# Fitting a minibinder to the toxin RelE

A lone tryptophan, set in a strand among loops rich in lysine, glycine and histidine, marks this site on the addiction module toxin RelE from Alteromonadales. The binder is a helical miniprotein of 71 residues. Nothing was tested in the laboratory: all structures and effects on binding are a model's predictions.

Target sequence: MTEKLKNKHVGTHFTVEHCDKAIDSFEDALVSVSPHKKKKTVTNAIIQLIDRLANGKRMSKENFPQEGNLPQGKGKFNAFKKIPVRAYCWLSTKHPNTYFISHYTYKDKQKLDKRDIDKVHANWNSKEK

Starting binder: SARERLARFVERVMRERRGEFSPEQLRNLLELFREFRQASSAEAYARAKHELKAFLINNLGPNLYQDIRDL

The two are predicted to dock like this:
């Protein structure tokens, strides 16, 4: 069964909500995923990780590592990881029981990119300030 | 009480896991803990508890939720 990525995924413990243009960034990241049938596999795996987090389940370091720092010493952000796609997210302090997904990216290398950090910070400022 | 259990948890984190925080992150933790300890209304307590727990989860990892969810 193929699940569809929704703007909000409501679970038993958290809502996982996309920031502005985050779903657009997912479509952009999928362009580079090859072969074409892997796009469906990646999509389903990402949705499964989102639903697992939303239901308050344990997350593995392999699939949900901590990545970089949030602004103002407010913590760290995580990534949903399904090679070759990542989605960066953090737990909101302003919005109860809400994780925000900043954006998705196609990752052909392991290192956290400054462009991704800057984008997470911009989206964090938009949602938390 | 859950309030007392969360307080003891934070004290243990400060004692045993201090190195997992930058100086700025540790200052934020201490301020959030002070606000939690000093909250005098139900609304202030609920807000301070939520902010403290979210901060801890963001700094120490998402699985910390399992340890503090009922506090």
């Amino acid at each position: 069964m193929t699940e569809k990525l929704k703007n909000k995924h409501v679970g038993t413990h958290f809502t996982v909500e996309h920031c502005d243009k985050a779903i657009d960034s997912f479509e952009d990241a999928l362009v580079s995923v090859s072969p074409h049938k892997k796009k469906k596999t990646v999509t389903n795996a990402i949705i499964q990780l989102i639903d697992r987090l939303a239901n308050g389940k344990r997350m593995s370091k392999e699939n949900f590592p901590q990545e970089g720092n949030l602004p103002q010493g407010k913590g760290k952000f995580n990534a949903f990881k399904k090679i070759p796609v990542r989605a960066y997210c953090w737990l909101s302090t302003k919005h109860p029981n809400t994780y925000f997904i900043s954006h998705y990216t196609y990752k052909d290398k392991q290192k956290l990119d400054k462009r991704d950090i800057d984008k997470v910070h911009a989206n964090w400022n938009s949602k938390e300030k | 009480s859950a309030r007392e259990r969360l307080a003891r948890f934070v004290e243990r984190v400060m004692r045993e896991r201090r190195g997992e925080f930058s100086p700025e992150q540790l200052r934020n933790l201490l301020e959030l803990f002070r606000e939690f300890r000093q909250a005098s209304s139900a609304e202030a307590y609920a807000r301070a508890k939520h902010e403290l727990k979210a901060f801890l989860i963001n700094n120490l990892g998402p699985n910390l939720y399992q340890d503090i969810r009922d506090l």

Each round makes one or two replacements in the baseline, the best binder so far, and is judged against it. Replacements are carried forward only where stated.

## Helix 2 and the target's glycine-rich loop

Round 1. What does Glu24Asp, in the binder's helix 2, do?

Result: Predicted affinity falls. Glu24 rests against target Gln72 and Gly73, whereas aspartate only grazes Gly73. The charge is unchanged, so shorter reach may be responsible. New contacts elsewhere do not compensate.

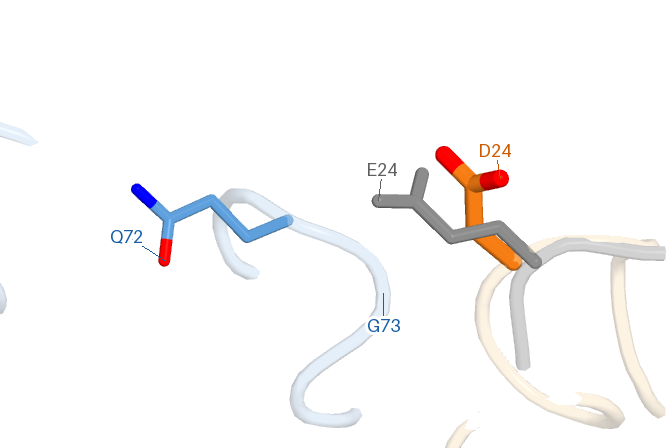
Glu24Asp beside target Gln72 and Gly73, with the old side chain gray, the new one orange and target residues blue. These views use one predicted model apiece and draw its polar contacts as dashes; a bond that most other predictions lack is treated as absent in the text.

Round 2. How does Glu24Ser fare?

Result: It is a predicted loss. The small, neutral serine hardly reaches target Gln72 and Gly73, giving up glutamate's packing, although binder Tyr65 gains a hydrogen bond to target His13.

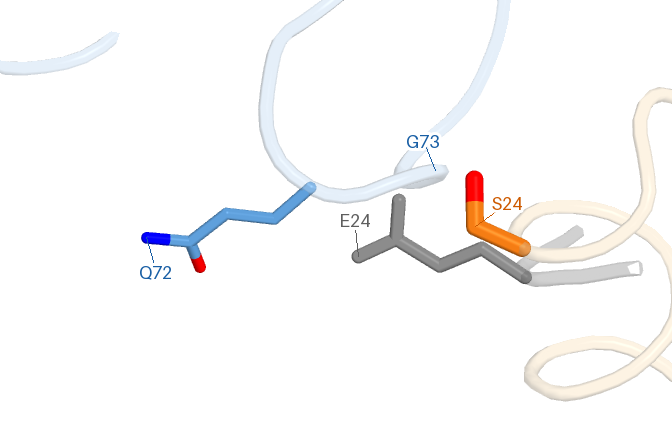
Glu24Ser beside target Gln72 and Gly73.

## Helix 4 and the end of helix 3

Round 3. What follows from Gln66His in helix 4?

Result: The calculation disfavors it. Like glutamine, histidine hydrogen-bonds to the backbone of target Gly56 and lies against Arg58, so local contacts do not explain the loss. Farther away, binder Ala54 loses its packing on target Leu91 and Thr93 while other contacts form.

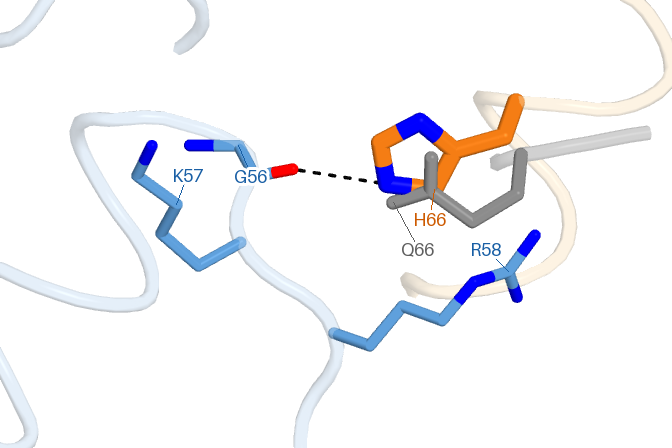
Gln66His with target Gly56, Lys57 and Arg58.

Round 4. What is the effect of Leu60His in helix 3?

Result: Predicted affinity is lower. Either side chain only brushes target Gln66, and contact changes elsewhere are mixed. A polar ring may suit the binder's own packing less well than leucine, but the interface offers no clear explanation.

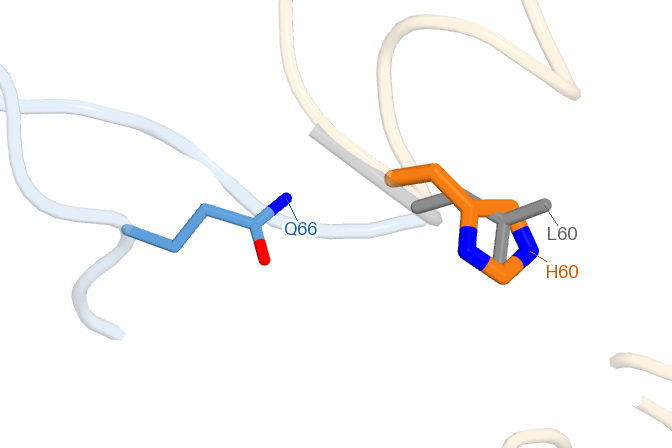
Leu60His near target Gln66.

Round 5. How do Pro62Leu and Gln66Glu fare together in helix 4?

Result: They bring a large predicted loss. Leucine keeps proline's contact with target Phe64 and adds Phe14, Leu53 and Met59. Glutamate forms a salt bridge with target Arg58 but drops the hydrogen bond to Gly56. Binder Asn63 and Gln25 also lose hydrogen bonds. These bonds may matter more than the added contacts, though neither replacement can be blamed alone.

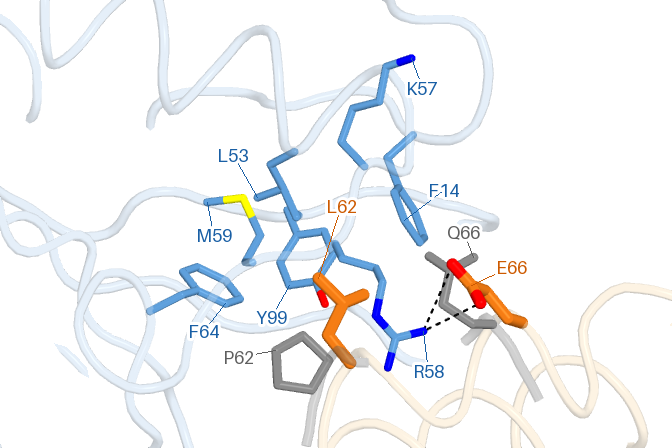
Pro62Leu and Gln66Glu with target Phe14, Leu53, Arg58, Met59 and Phe64.

## Helices 1 and 2 along the loop and adjoining strand

Round 6. What happens with Glu20Asp in helix 1 plus Glu24Gly?

Result: The pair is predicted to be damaging. Asp20 gains a backbone hydrogen bond to target Lys76, but Gly24 surrenders most of the contact with target Gln72 and Gly73. Glycine also tends to destabilize helices, which could contribute.

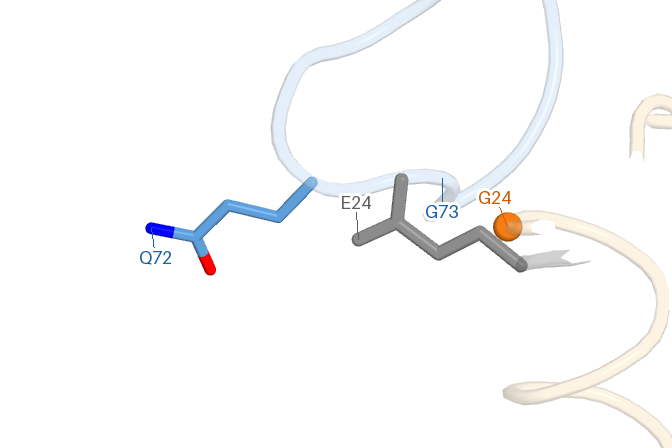
Glu24Gly beside target Gln72 and Gly73.

Round 7. What does Gln25Glu do in helix 2?

Result: Predicted affinity rises, and this design becomes the baseline. The side chain still lies against target Gly73, but trades a hydrogen bond to Asn69 for a salt bridge with Lys76. Binder Asn59 and the backbone of binder Glu20 also gain hydrogen bonds to that lysine. Placing a negative charge beside it, with little change in size, probably accounts for the gain.

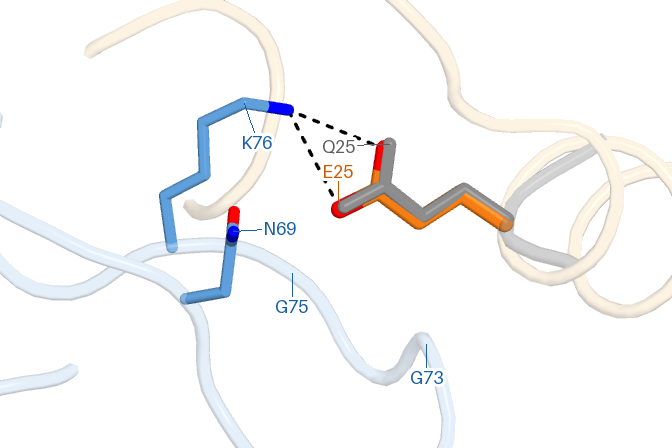
Gln25Glu with target Asn69, Gly73, Gly75 and Lys76.

## The contact face of helix 4

Round 8. How does the binder respond to Tyr65Arg?

Result: Predicted affinity falls sharply. In the baseline, Tyr65 nestles against target His13, Phe14 and Gly56. Arginine still meets the first two and hydrogen-bonds to the Gly56 backbone. A flexible, charged chain seems a poor substitute for a flat ring against these aromatic residues.

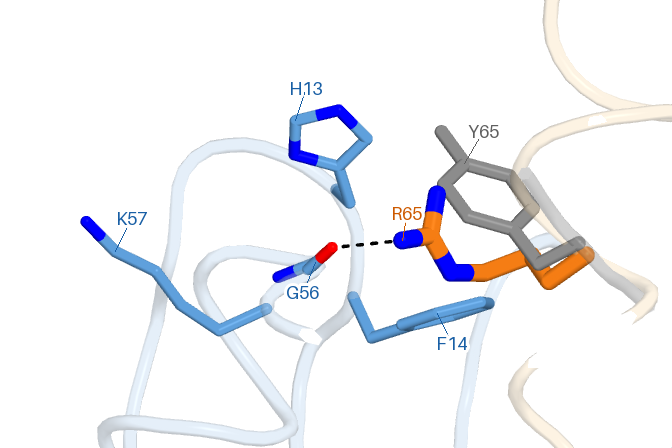
Tyr65Arg with target His13, Phe14, Gly56 and Lys57.

Round 9. What comes of Asn63Glu?

Result: It is strongly disfavored by the calculation. Asn63 lies against target Arg58 and hydrogen-bonds to the Met59 backbone. Glutamate loses both contacts and merely skims target Lys61, and binder Glu20 loses its bond to target Lys76. Longer and lacking an amide donor, glutamate probably cannot reproduce asparagine's fit.

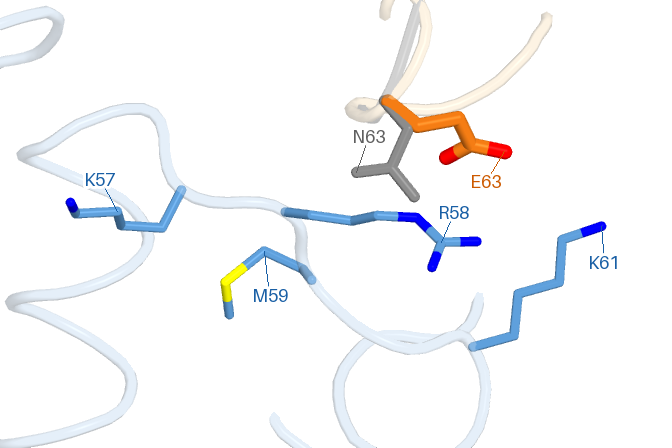
Asn63Glu with target Arg58, Met59 and Lys61.

## Across helices 2, 3 and 4

Round 10. What do Glu25Asp and Gln66Val do together?

Result: The predicted loss is large. The model cannot place this binder reliably, so its new contacts are unknown. Aspartate might fall short of target Lys76, and valine's side chain cannot hydrogen-bond to target Gly56, but neither explanation is tested separately.

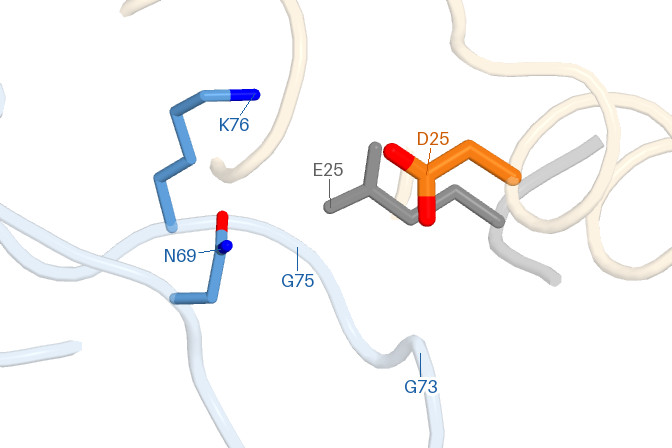
Glu25Asp with target Asn69, Gly73, Gly75 and Lys76.

Round 11. How does Glu25Gln combined with Gln66Phe compare?

Result: Predicted affinity is much lower. Gln25 returns to target Asn69, undoing the salt bridge from round 7, and binder Asn59 also lets go of target Lys76. Phe66 covers target Gly56, Lys57 and Arg58 without glutamine's hydrogen bond. The reversal likely explains part of the loss, and phenylalanine may add to it.

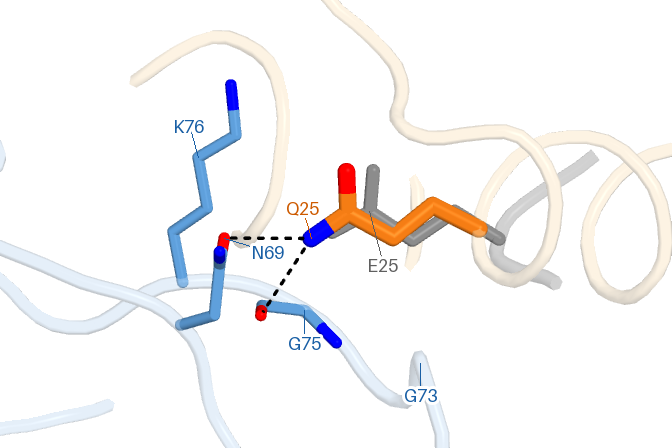
Glu25Gln with target Asn69, Gly73, Gly75 and Lys76.

Round 12. What is the effect of Glu24Ala?

Result: It is predicted to be tolerated, with no clear change. Alanine gives up the packing on target Gln72 and scarcely meets Gly73. That contact appears dispensable in this baseline, or alanine's preference for helices may offset its loss.

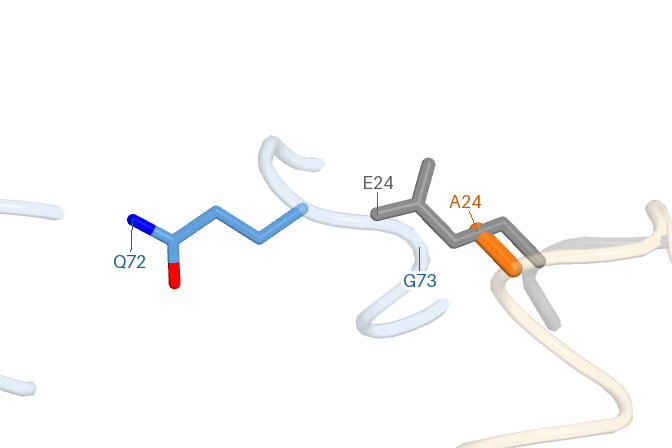
Glu24Ala beside target Gln72 and Gly73.

Round 13. What does Glu51Gln do in helix 3?

Result: Predicted affinity stays about level. Both residues make only glancing contact with target Thr93, suggesting that the charge matters little at this edge of the interface.

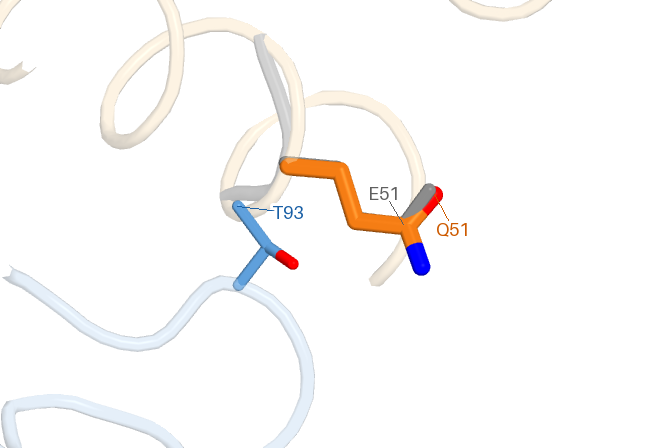
Glu51Gln near target Thr93.

Round 14. How does Glu24Asp fare in the baseline carrying Glu25?

Result: The calculation finds little difference. Aspartate again loses target Gln72 and only grazes Gly73, as it did for a predicted loss in round 1. Perhaps the neighboring salt bridge now secures this region. A replacement's effect can depend on the sequence around it.

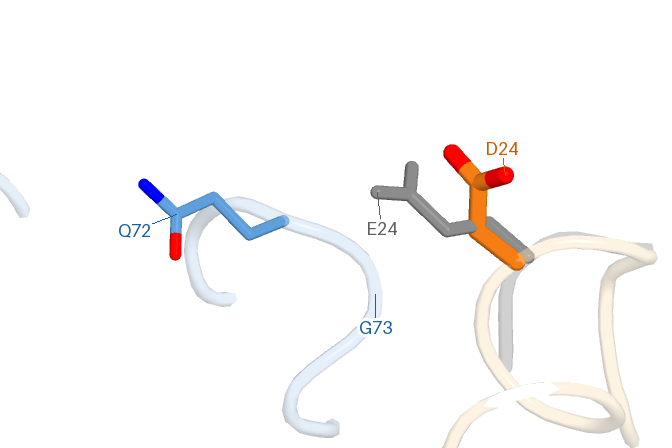
Glu24Asp beside target Gln72 and Gly73.

## From helix 3 to the binder's tail

Round 15. What follows from Tyr65Ser in helix 4?

Result: The replacement is predicted to be damaging. Serine keeps contact with target Phe14 but loses His13 and Gly56. Its small side chain apparently cannot cover the surface that the ring did, even though both residues carry a hydroxyl.

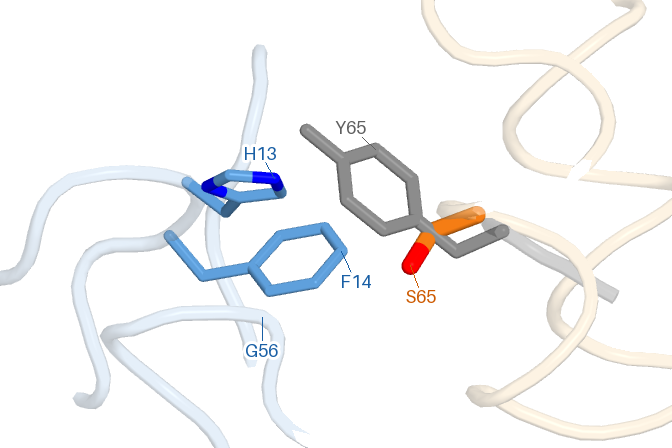
Tyr65Ser with target His13, Phe14 and Gly56.

Round 16. What does Arg69Trp do in the binder's terminal loop?

Result: It gives a predicted loss. Arg69 only brushes target His13 in this baseline, while tryptophan settles against Phe14 and Asn97. The added contacts leave the outcome unexplained.

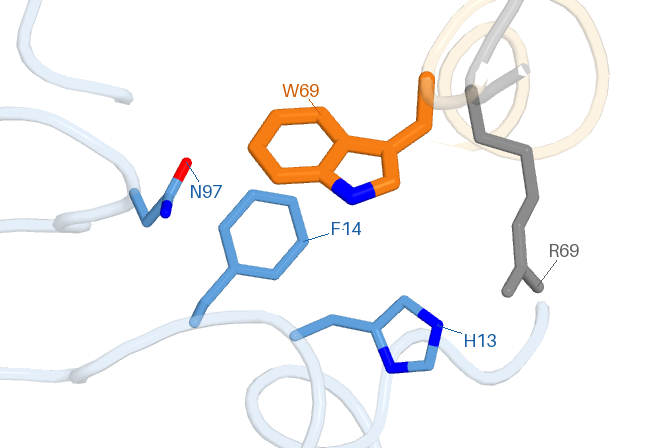
Arg69Trp with target His13, Phe14 and Asn97.

Round 17. How does Leu60Met fare in helix 3?

Result: Predicted affinity is essentially unchanged. Methionine, like leucine, hardly meets target Gln66. Set beside the loss with histidine, this suggests a preference for a nonpolar side chain, possibly for the binder's own packing.

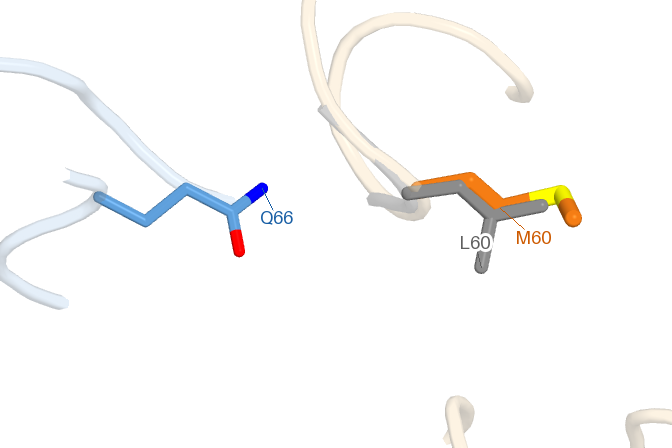
Leu60Met near target Gln66.

Round 18. What happens when Asn59Phe in helix 3 accompanies Tyr65Ala?

Result: The calculation strongly disfavors the pair. Phe59 keeps the backbone hydrogen bond to target Gln66 but loses the bond to Lys76, and Ala65 has no lasting target contact. Binder Glu20 and Gln66 also lose contacts with target Lys76 and Arg58, respectively. Two regions are disturbed at once, so their shares cannot be separated.

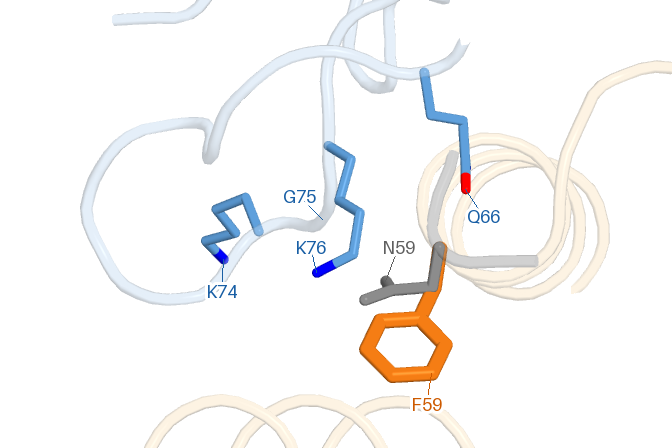
Asn59Phe with target Gln66, Lys74, Gly75 and Lys76.

Round 19. What happens when Phe55His in helix 3 accompanies Tyr65Phe?

Result: The pair is predicted to be advantageous, and both replacements join the baseline. His55 rests on target Lys74 as phenylalanine did, and Phe65 retains target His13, Phe14 and Gly56. Binder Glu25 adds contact with target Gly75. A more polar ring may suit the lysine, or a less polar one the aromatic patch, but the nearly unchanged contacts do not show which replacement helps.

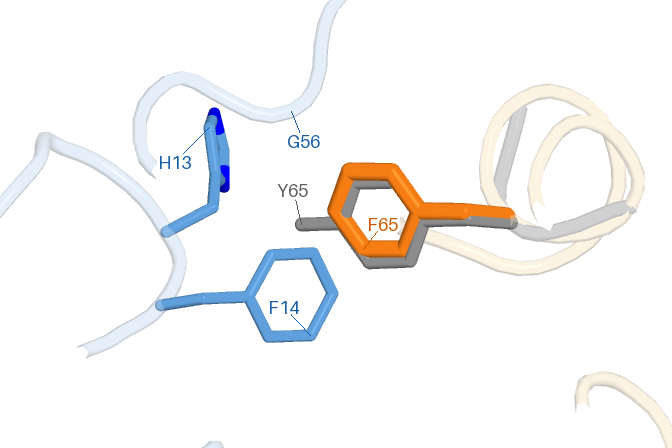
Tyr65Phe with target His13, Phe14 and Gly56.

## The whole interface

The best design overall comes from round 19 and carries Gln25Glu, Phe55His and Tyr65Phe. Its predicted affinity is far higher than the starting binder's, and its interface is modelled with confidence.

Final binder: SARERLARFVERVMRERRGEFSPEELRNLLELFREFRQASSAEAYARAKHELKAHLINNLGPNLFQDIRDL

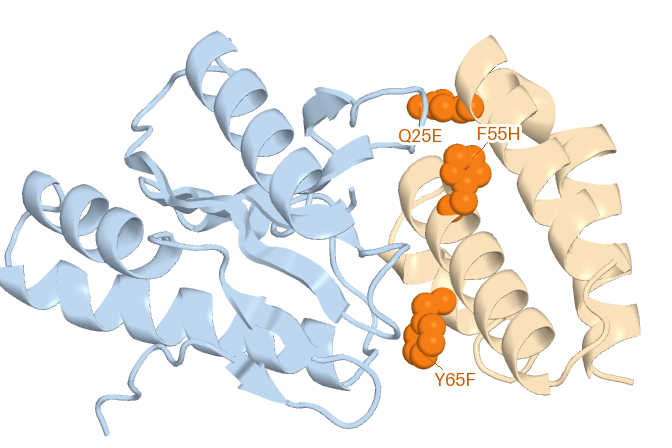
The final complex, with the target pale blue, the binder pale orange and side chains that differ from the start as orange spheres.

The predictions favor glutamate at binder position 25, paired with target Lys76 and supported by hydrogen bonds from binder Asn59 and the Glu20 backbone. They also favor an aromatic ring at position 65 against target His13 and Phe14, best seen as phenylalanine together with His55. At binder positions 63 and 66, they prefer the neutral amides asparagine and glutamine, which bond to the target backbone at Met59 and Gly56.

Binder His50, Ala54, Ile57 and Asn58 meet the target stretch from Leu91 to Pro96, and binder Asn28 bonds to the glycine-rich loop, though none was varied. There is some latitude for glutamine at binder position 51, methionine at 60 and, once Glu25 is present, alanine or aspartate at 24.

The predictions argue against small or charged residues at binder position 65, glutamate at 63, histidine at 60 or 66, and tryptophan at 69. Added bulk or negative charge is not favored in itself on this lysine-rich surface, where the fit of each side chain appears to count for more.